# Editing a nanobody against a pentapeptide repeat protein

How does a binder cover a surface where arginines and lysines lie among aromatic rings and isoleucines? Charged groups are costly to take out of water, while their nonpolar neighbours tend to favor burial. This is the problem posed by a site on a pentapeptide repeat-containing protein from a Chloroflexota bacterium.

Target sequence: MNPQHLQAIKMGAAAVDDWRSENPSERLDLSGADLAGMNFTGWNLSRAILDNADLSGACLRGADLSEAWARRTKFVEADLSNCALFRTSLAGADLRDADLSNTNMYRCILRDAVLNDGTNFDGAWAAKVIWPDTNK

Starting nanobody: QVKLEESGGGLVQAGGSLRLSCAASGSTLSNFVLGWFRQAPGKEREFVADIEWSDGDPYYADSVKGRFTIYRDNYKNTVYLQMNSLKPEDTAVYYCNAFNTYTEPEYWGQGTQVTVSS

A model of the two together, with the target as the first chain:
């Protein structure tokens, strides 16, 4: 990850929005970051790099994760309800017991994602999603 | 590797029309989504439209729906963006994007400037 970007996260949503307005062509790089249990309700994290990060138990309700890269990211028990997941890569992510209800998942990639019976997709718009394999 | 070459940008008065073209080469496109993003000065890149190469199924951002039409020509390996009823807020550099939904590499064109004067 980029330590300056992690610092903006720790300063809050307004700091992230300010950073985004000043750096409109860059991706927020939080790869490998420990973000477990944090509250990102309604934050704009579009195009963020969250690869290999830990967001277990995080609240991302209503956050914008459109076009983000969250490959091999831990979302165990995370609240992703009402997120924008448009063209988001969740390849290899751990989504056990995560709440993805009422999300926009158009062209979301879940290849090799780990799901269980607790993973909630109720009300998600999941057109053209690449689902994990058919293993049960 | 996919190479994308854009054309068709230019200066147009509000209410006018332009057609952008993006020619793809270097790979078969069967697993690709081709589309357009745009970036105005000082703003973040935003999605405009894309099209599933295999079946021609289009999708549009709300801001352009009803005014823009995306379509492709299988024989020319080209995607087009017909932009009608252009507004000054449509002024941006338009980038062609190709995204392989299975391997996840994406490719970008060089961009073509569209300027809509009032």

All structures here are computed, and each outcome comes from comparing predicted interfaces, not from measurement. Numbering is sequential along each chain and follows no antibody scheme. Each candidate is made from, and compared with, the best design so far, called the reference. Edits are always to the binder.

## Thr103 to Val

Changing Thr103 to Val in CDR3 leaves the ranking about the same. The threonine only grazes target Arg111, and the valine has no lasting contact with the target. Replacing a hydroxyl with a methyl group preserves the branched shape, and the hydroxyl apparently contributes little here. The starting design remains the reference.

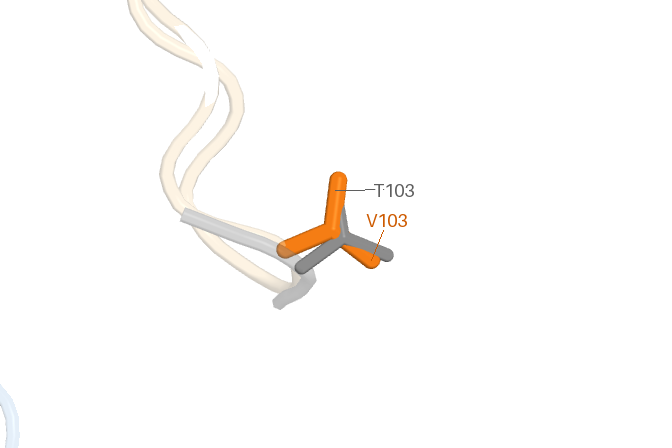
Thr103 to Val, with the old side chain gray and the new one orange; target residues, blue in close-ups, are too distant to appear here. Dashes in these pictures mark polar contacts in a single prediction; the discussion ignores those that don't recur across predictions.

## Asp57 to Glu

With Asp57 changed to Glu in CDR2, the candidate ranks about level with the reference. Either acid forms a salt bridge with target Lys128. Lysine is long and flexible, so it can probably accommodate a partner that is one methylene longer. Asp57 stays.

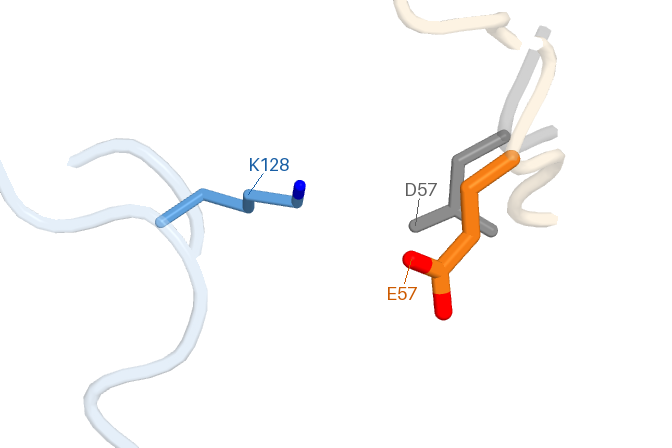
Asp57 to Glu, beside target Lys128.

## Thr101 to Tyr

Replacing Thr101 with Tyr in CDR3 makes no real difference to the ranking. The threonine lightly touches target Arg111 and Ile130, whereas the tyrosine rests against Ile130 and has a backbone hydrogen bond to Arg111. Elsewhere, binder Arg45 is no longer near the like charge of target Arg27. These changes look helpful, so the contacts do not explain the flat result. The edit is not kept.

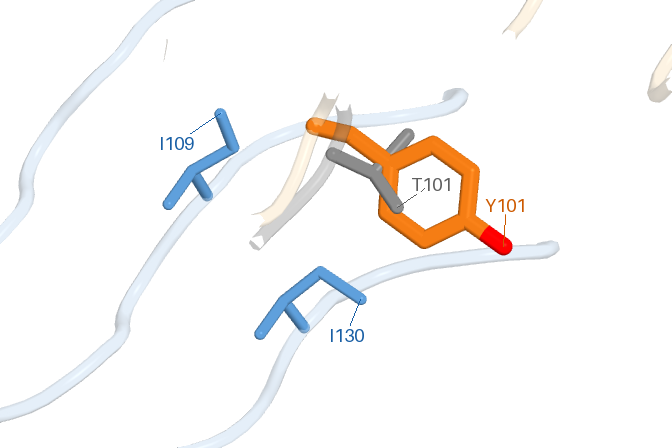
Thr101 to Tyr, with target Ile109 and Ile130.

## Asp57 to Glu and Tyr102 to Leu

This candidate pairs Asp57 to Glu in CDR2 with Tyr102 to Leu in CDR3, and ranks about the same as the reference. Here Glu57 loses the salt bridge, merely brushing target Lys128 and Arg107. Leu102 retains the backbone hydrogen bond to target Arg111, as a main-chain interaction often can when the side chain changes. Neither edit is carried forward.

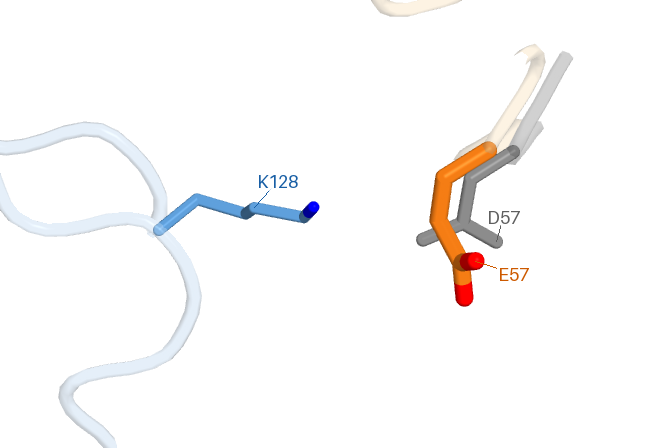
The Asp57 to Glu edit of this pair, with target Lys128.

## Tyr102 to Phe

The ranking holds steady when Tyr102 becomes Phe. The ring loses its hydroxyl, but the backbone hydrogen bond to target Arg111 persists. Together with the leucine variant, this suggests that the main chain matters more than the side chain at this CDR3 position, at least in the starting design. The reference is unchanged.

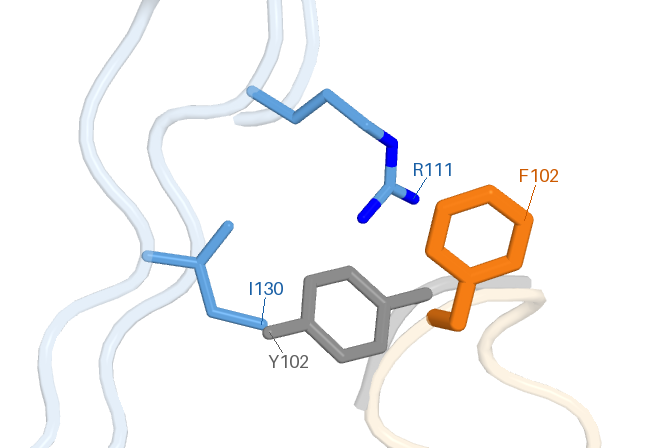
Tyr102 to Phe, near target Arg111 and Ile130.

## Glu52 to Ser and Asp55 to Ser

Changing both Glu52 and Asp55 to Ser in CDR2 gives a candidate that ranks worse. In the reference, Glu52 forms a salt bridge with target Arg107, and Asp55 with target Lys128. Ser52 only skims Lys128, and Ser55 has no steady partner. The bridge from binder Glu44 to target Arg47 also disappears.

Short, neutral serines cannot offset the target's positive charge, which is a likely reason for the decline. The cost cannot be assigned to either edit alone, and both acids stay.

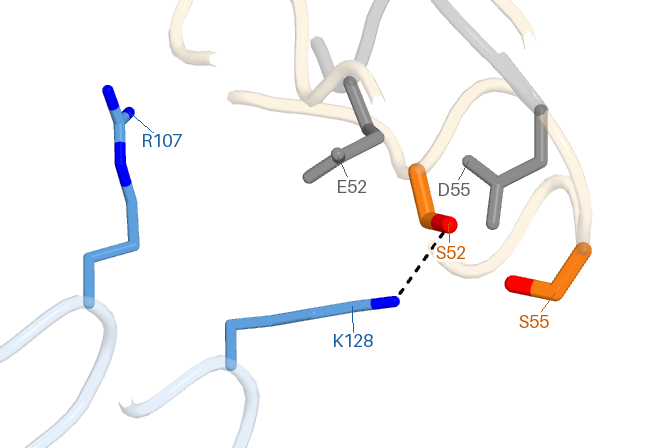
Glu52 to Ser and Asp55 to Ser, with target Arg107 and Lys128.

## Leu34 to Phe

With Leu34 changed to Phe in CDR1, the candidate ranks far better. Neither residue makes steady contact with the target, and the differences appear elsewhere. Binder Phe47 now lies against target Arg87, binder Asp50 against target Tyr106, and binder Asp57 against target Lys128. Meanwhile, binder Phe99 loses its packing with target Ile109, and binder Glu106 its salt bridge with target Arg87.

This position usually points into a nanobody's core, so a larger side chain may adjust how the binding face is presented. That is an inference, and the contacts alone do not explain the size of the gain. The Phe34 design becomes the reference.

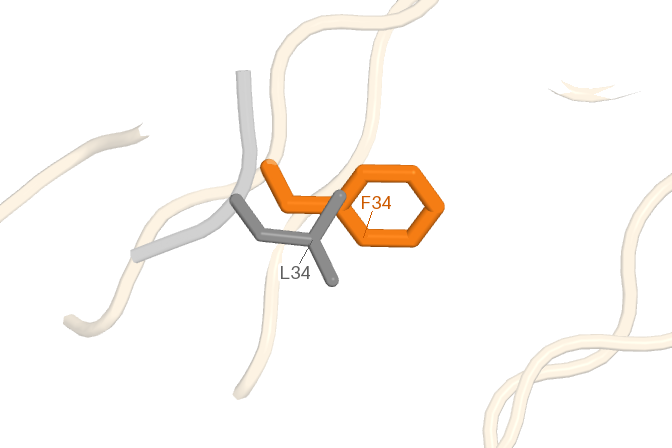
Leu34 to Phe, with no target residue near enough to be drawn.

## Tyr59 to Met

Editing Tyr59 to Met in CDR2 makes the design rank worse. The tyrosine sits against an aromatic patch formed by target Phe86, Tyr106 and Trp125. Methionine keeps Tyr106 and Trp125 but loses Phe86. Binder Asp50 also stops packing against target Tyr106, although binder Phe99 regains target Ile109. A broad, rigid ring probably spans the patch better than a narrow, flexible chain, and Tyr59 is retained.

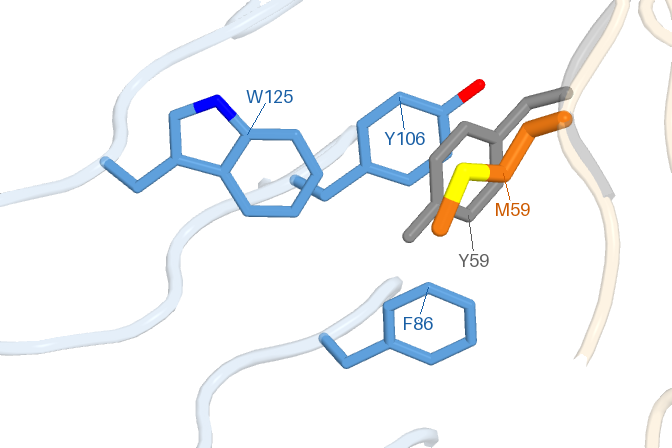
Tyr59 to Met, among target Phe86, Tyr106 and Trp125.

## Thr101 to Pro

The candidate carrying Thr101 to Pro in CDR3 ranks better. In the current reference, Thr101 already packs against target Ile130 and has a backbone hydrogen bond to target Arg111. Proline preserves both and adds target Ile109, while binder Tyr102 also settles against Ile130. Packing is lost between binder Phe37 and target Glu67, and between binder Asp57 and target Lys128.

Proline's compact, nonpolar ring suits the isoleucines, and its restricted backbone may steady the loop in a way that threonine and tyrosine cannot. Pro101 joins Phe34 in the reference.

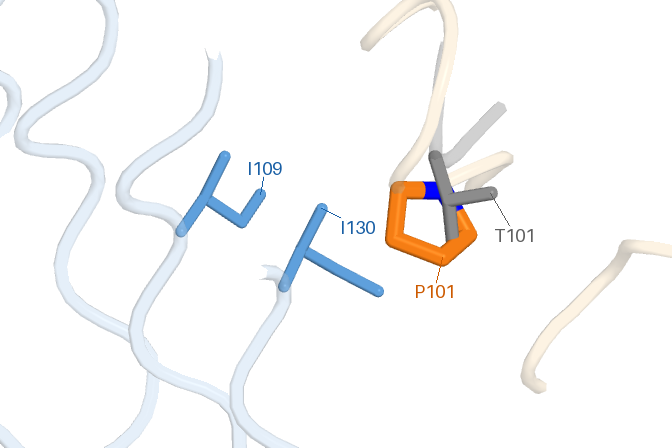
Thr101 to Pro, beside target Ile109 and Ile130.

## Asp50 to Trp

When Asp50 in CDR2 becomes Trp, the design ranks far worse. The aspartate forms salt bridges with target Arg87 and Arg107, hydrogen bonds to target Tyr106, and packs against both Tyr106 and Arg107. With tryptophan, the binder cannot be placed reliably, so there are no new contacts to interpret. A bulky, neutral ring plausibly fits poorly where a small acid pairs with neighbouring arginines. The edit is dropped.

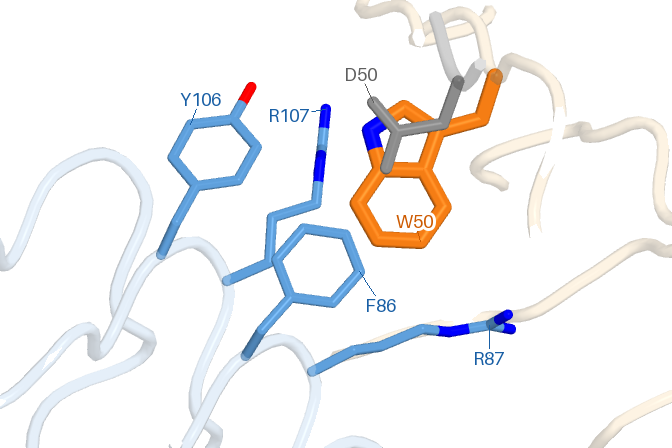
Asp50 to Trp, with target Phe86, Arg87, Tyr106 and Arg107.

## Asp50 to Tyr

Changing Asp50 to Tyr also ranks far worse than the reference. The tyrosine lies against target Phe86 and Arg87 and hydrogen bonds to Arg87, but the aspartate's salt bridges and its bond to target Tyr106 are gone. Binder Phe47 loses target Arg87, while binder Glu106 bridges to that arginine and binder Phe37 regains target Glu67. Added packing and a neutral hydrogen bond appear to be poor substitutes for a well-placed charge. Asp50 stays.

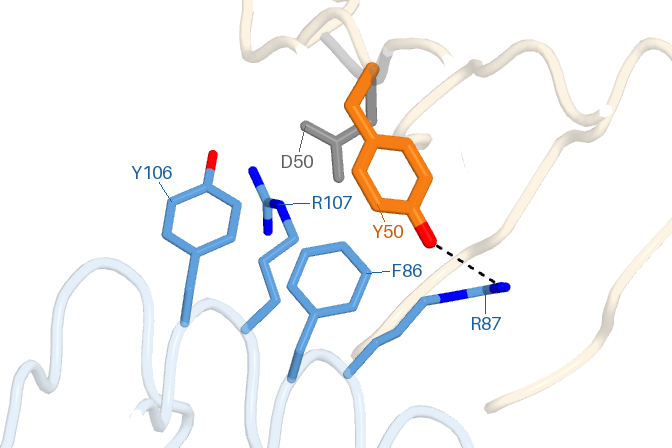
Asp50 to Tyr, with target Phe86, Arg87, Tyr106 and Arg107.

## Asn31 to Asp and Phe99 to Leu

Together, Asn31 to Asp in CDR1 and Phe99 to Leu in CDR3 yield a candidate that ranks better. Asn31 has no steady target contact, whereas Asp31 forms a salt bridge with target Lys136. Phe99 packs against target Arg87, while the smaller Leu99 only grazes it and target Ile109. Binder Tyr102 gains packing against target Thr134 and Lys136.

The new charge pair may help, and leucine may leave CDR3 room to settle, but no candidate separates these effects. Both edits enter the reference.

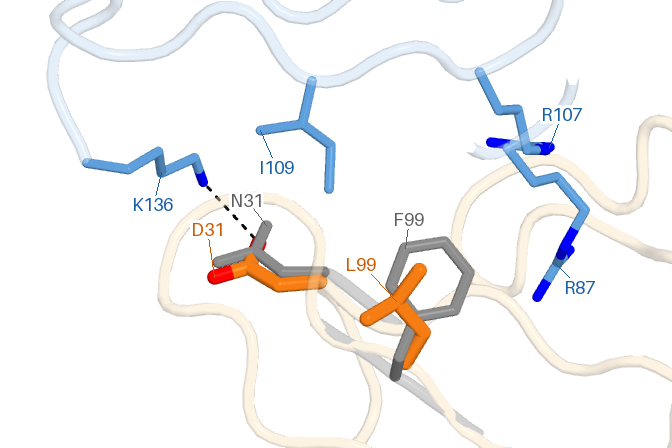
Asn31 to Asp and Phe99 to Leu, with target Arg87, Arg107, Ile109 and Lys136.

## Asn97 to Thr

Replacing Asn97 with Thr in CDR3 leaves the ranking essentially unchanged. The asparagine's hydrogen bond to target Arg87 gives way to a glancing contact. Binder Glu106 gains a salt bridge to that arginine, and binder Glu44 and Arg45 pack against target Arg47. Binder Tyr102 and Glu104 lose packing with target Thr134 and Arg111, respectively. Gains and losses may roughly cancel, and the reference keeps Asn97.

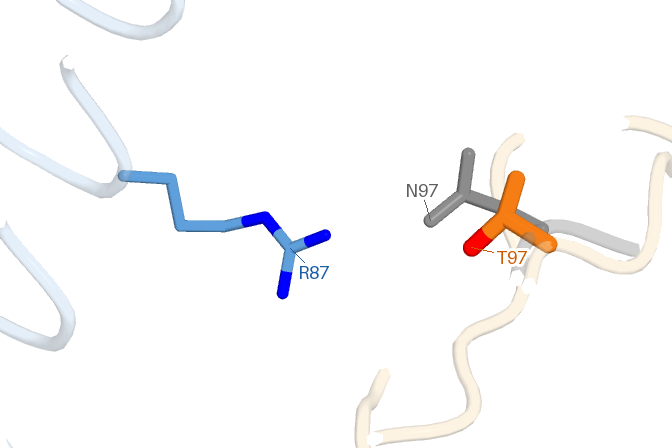
Asn97 to Thr, beside target Arg87.

## Asp50 to Leu

With Asp50 changed to Leu, the candidate ranks worse. Leucine rests against target Phe86 and Arg87, but cannot reproduce the salt bridges to target Arg87 and Arg107 or the hydrogen bond to target Tyr106. Binder Glu106 picks up a bridge to Arg87, while binder Phe47 loses that residue and binder Tyr102 loses target Thr134. Leucine is smaller than the aromatics tried here, so the missing carboxylate probably matters as well as bulk. The reference stands.

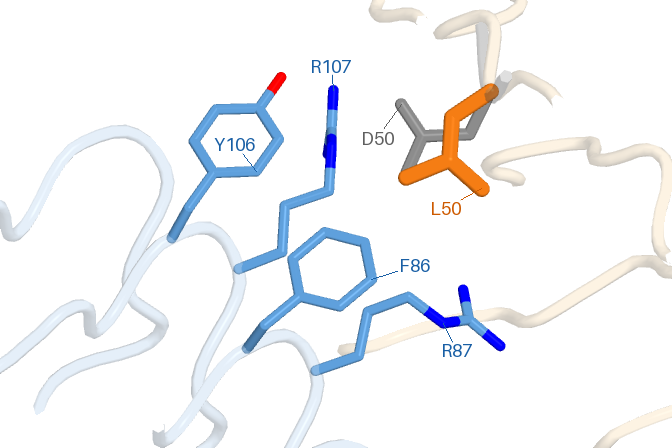
Asp50 to Leu, with target Phe86, Arg87, Tyr106 and Arg107.

## Asp50 to Ile and Glu106 to Val

Combining Asp50 to Ile in CDR2 with Glu106 to Val in CDR3 makes the design rank far worse. In the reference, Asp50 engages target Arg87, Tyr106 and Arg107, while binder Glu106 only brushes target Trp69. The candidate's modelled placement is too uncertain to supply contacts. Its decline agrees with the other replacements of Asp50, but Val106 may contribute too. Neither edit is kept.

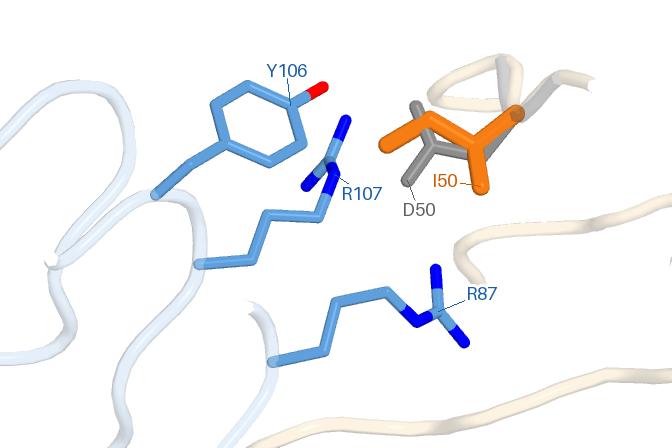
Asp50 to Ile, with the variant laid onto the reference's pose beside target Arg87, Tyr106 and Arg107.

## Leu99 to Tyr and Pro101 to Ser

The CDR3 edits Leu99 to Tyr and Pro101 to Ser together rank worse. Like leucine, Tyr99 makes only light contact with target Arg87 and Ile109, and it also skims target Arg107. Ser101 keeps the backbone bond to target Arg111 and the packing against target Ile130, but loses Ile109. Binder Asp31 loses its bridge to target Lys136, and binder Asp50 and Tyr102 lose packing with target Arg107 and Thr134, respectively.

A looser loop, added bulk at position 99, or both could be responsible. Leu99 and Pro101 remain.

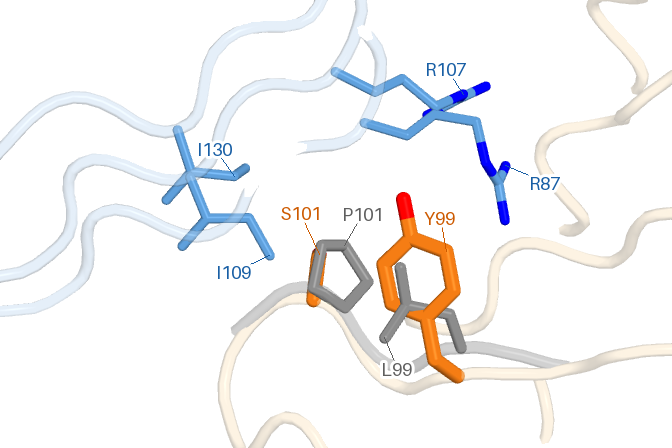
Leu99 to Tyr and Pro101 to Ser, with target Arg87, Arg107, Ile109 and Ile130.

## The resulting design

The best design overall carries Asn31 to Asp, Leu34 to Phe, Phe99 to Leu and Thr101 to Pro. It ranks far better than the start, and its interface is predicted with confidence, although binding is untested.

Final sequence: QVKLEESGGGLVQAGGSLRLSCAASGSTLSDFVFGWFRQAPGKEREFVADIEWSDGDPYYADSVKGRFTIYRDNYKNTVYLQMNSLKPEDTAVYYCNALNPYTEPEYWGQGTQVTVSS

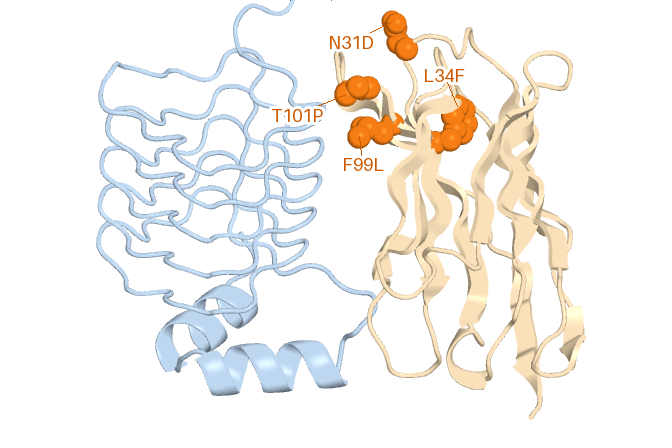
The whole final complex, with the target pale blue, the binder pale orange and the side chains that differ from the start as orange spheres.

## What this target wants from a binder

The predictions favor acids placed against the target's basic residues. The clearest case is binder Asp50, which pairs with target Arg87 and Arg107. Around it, binder Glu52 meets target Arg107, Asp57 meets target Lys128, Asp31 meets target Lys136, and the unedited Glu104 meets target Arg111.

They also favor an aromatic ring at binder position 59, across target Phe86, Tyr106 and Trp125, and proline at 101, against target Ile109 and Ile130. Binder Phe34 is strongly favored, apparently indirectly, while Asp31 and Leu99 are supported only as a pair. Binder positions 57, 97, 102 and 103 tolerate the edits tried.

The predictions argue against aromatic or aliphatic replacements for binder Asp50, serines at both 52 and 55, methionine at 59, and Tyr99 combined with Ser101. On this surface, they favor added nonpolar packing when the central charge pairs stay intact.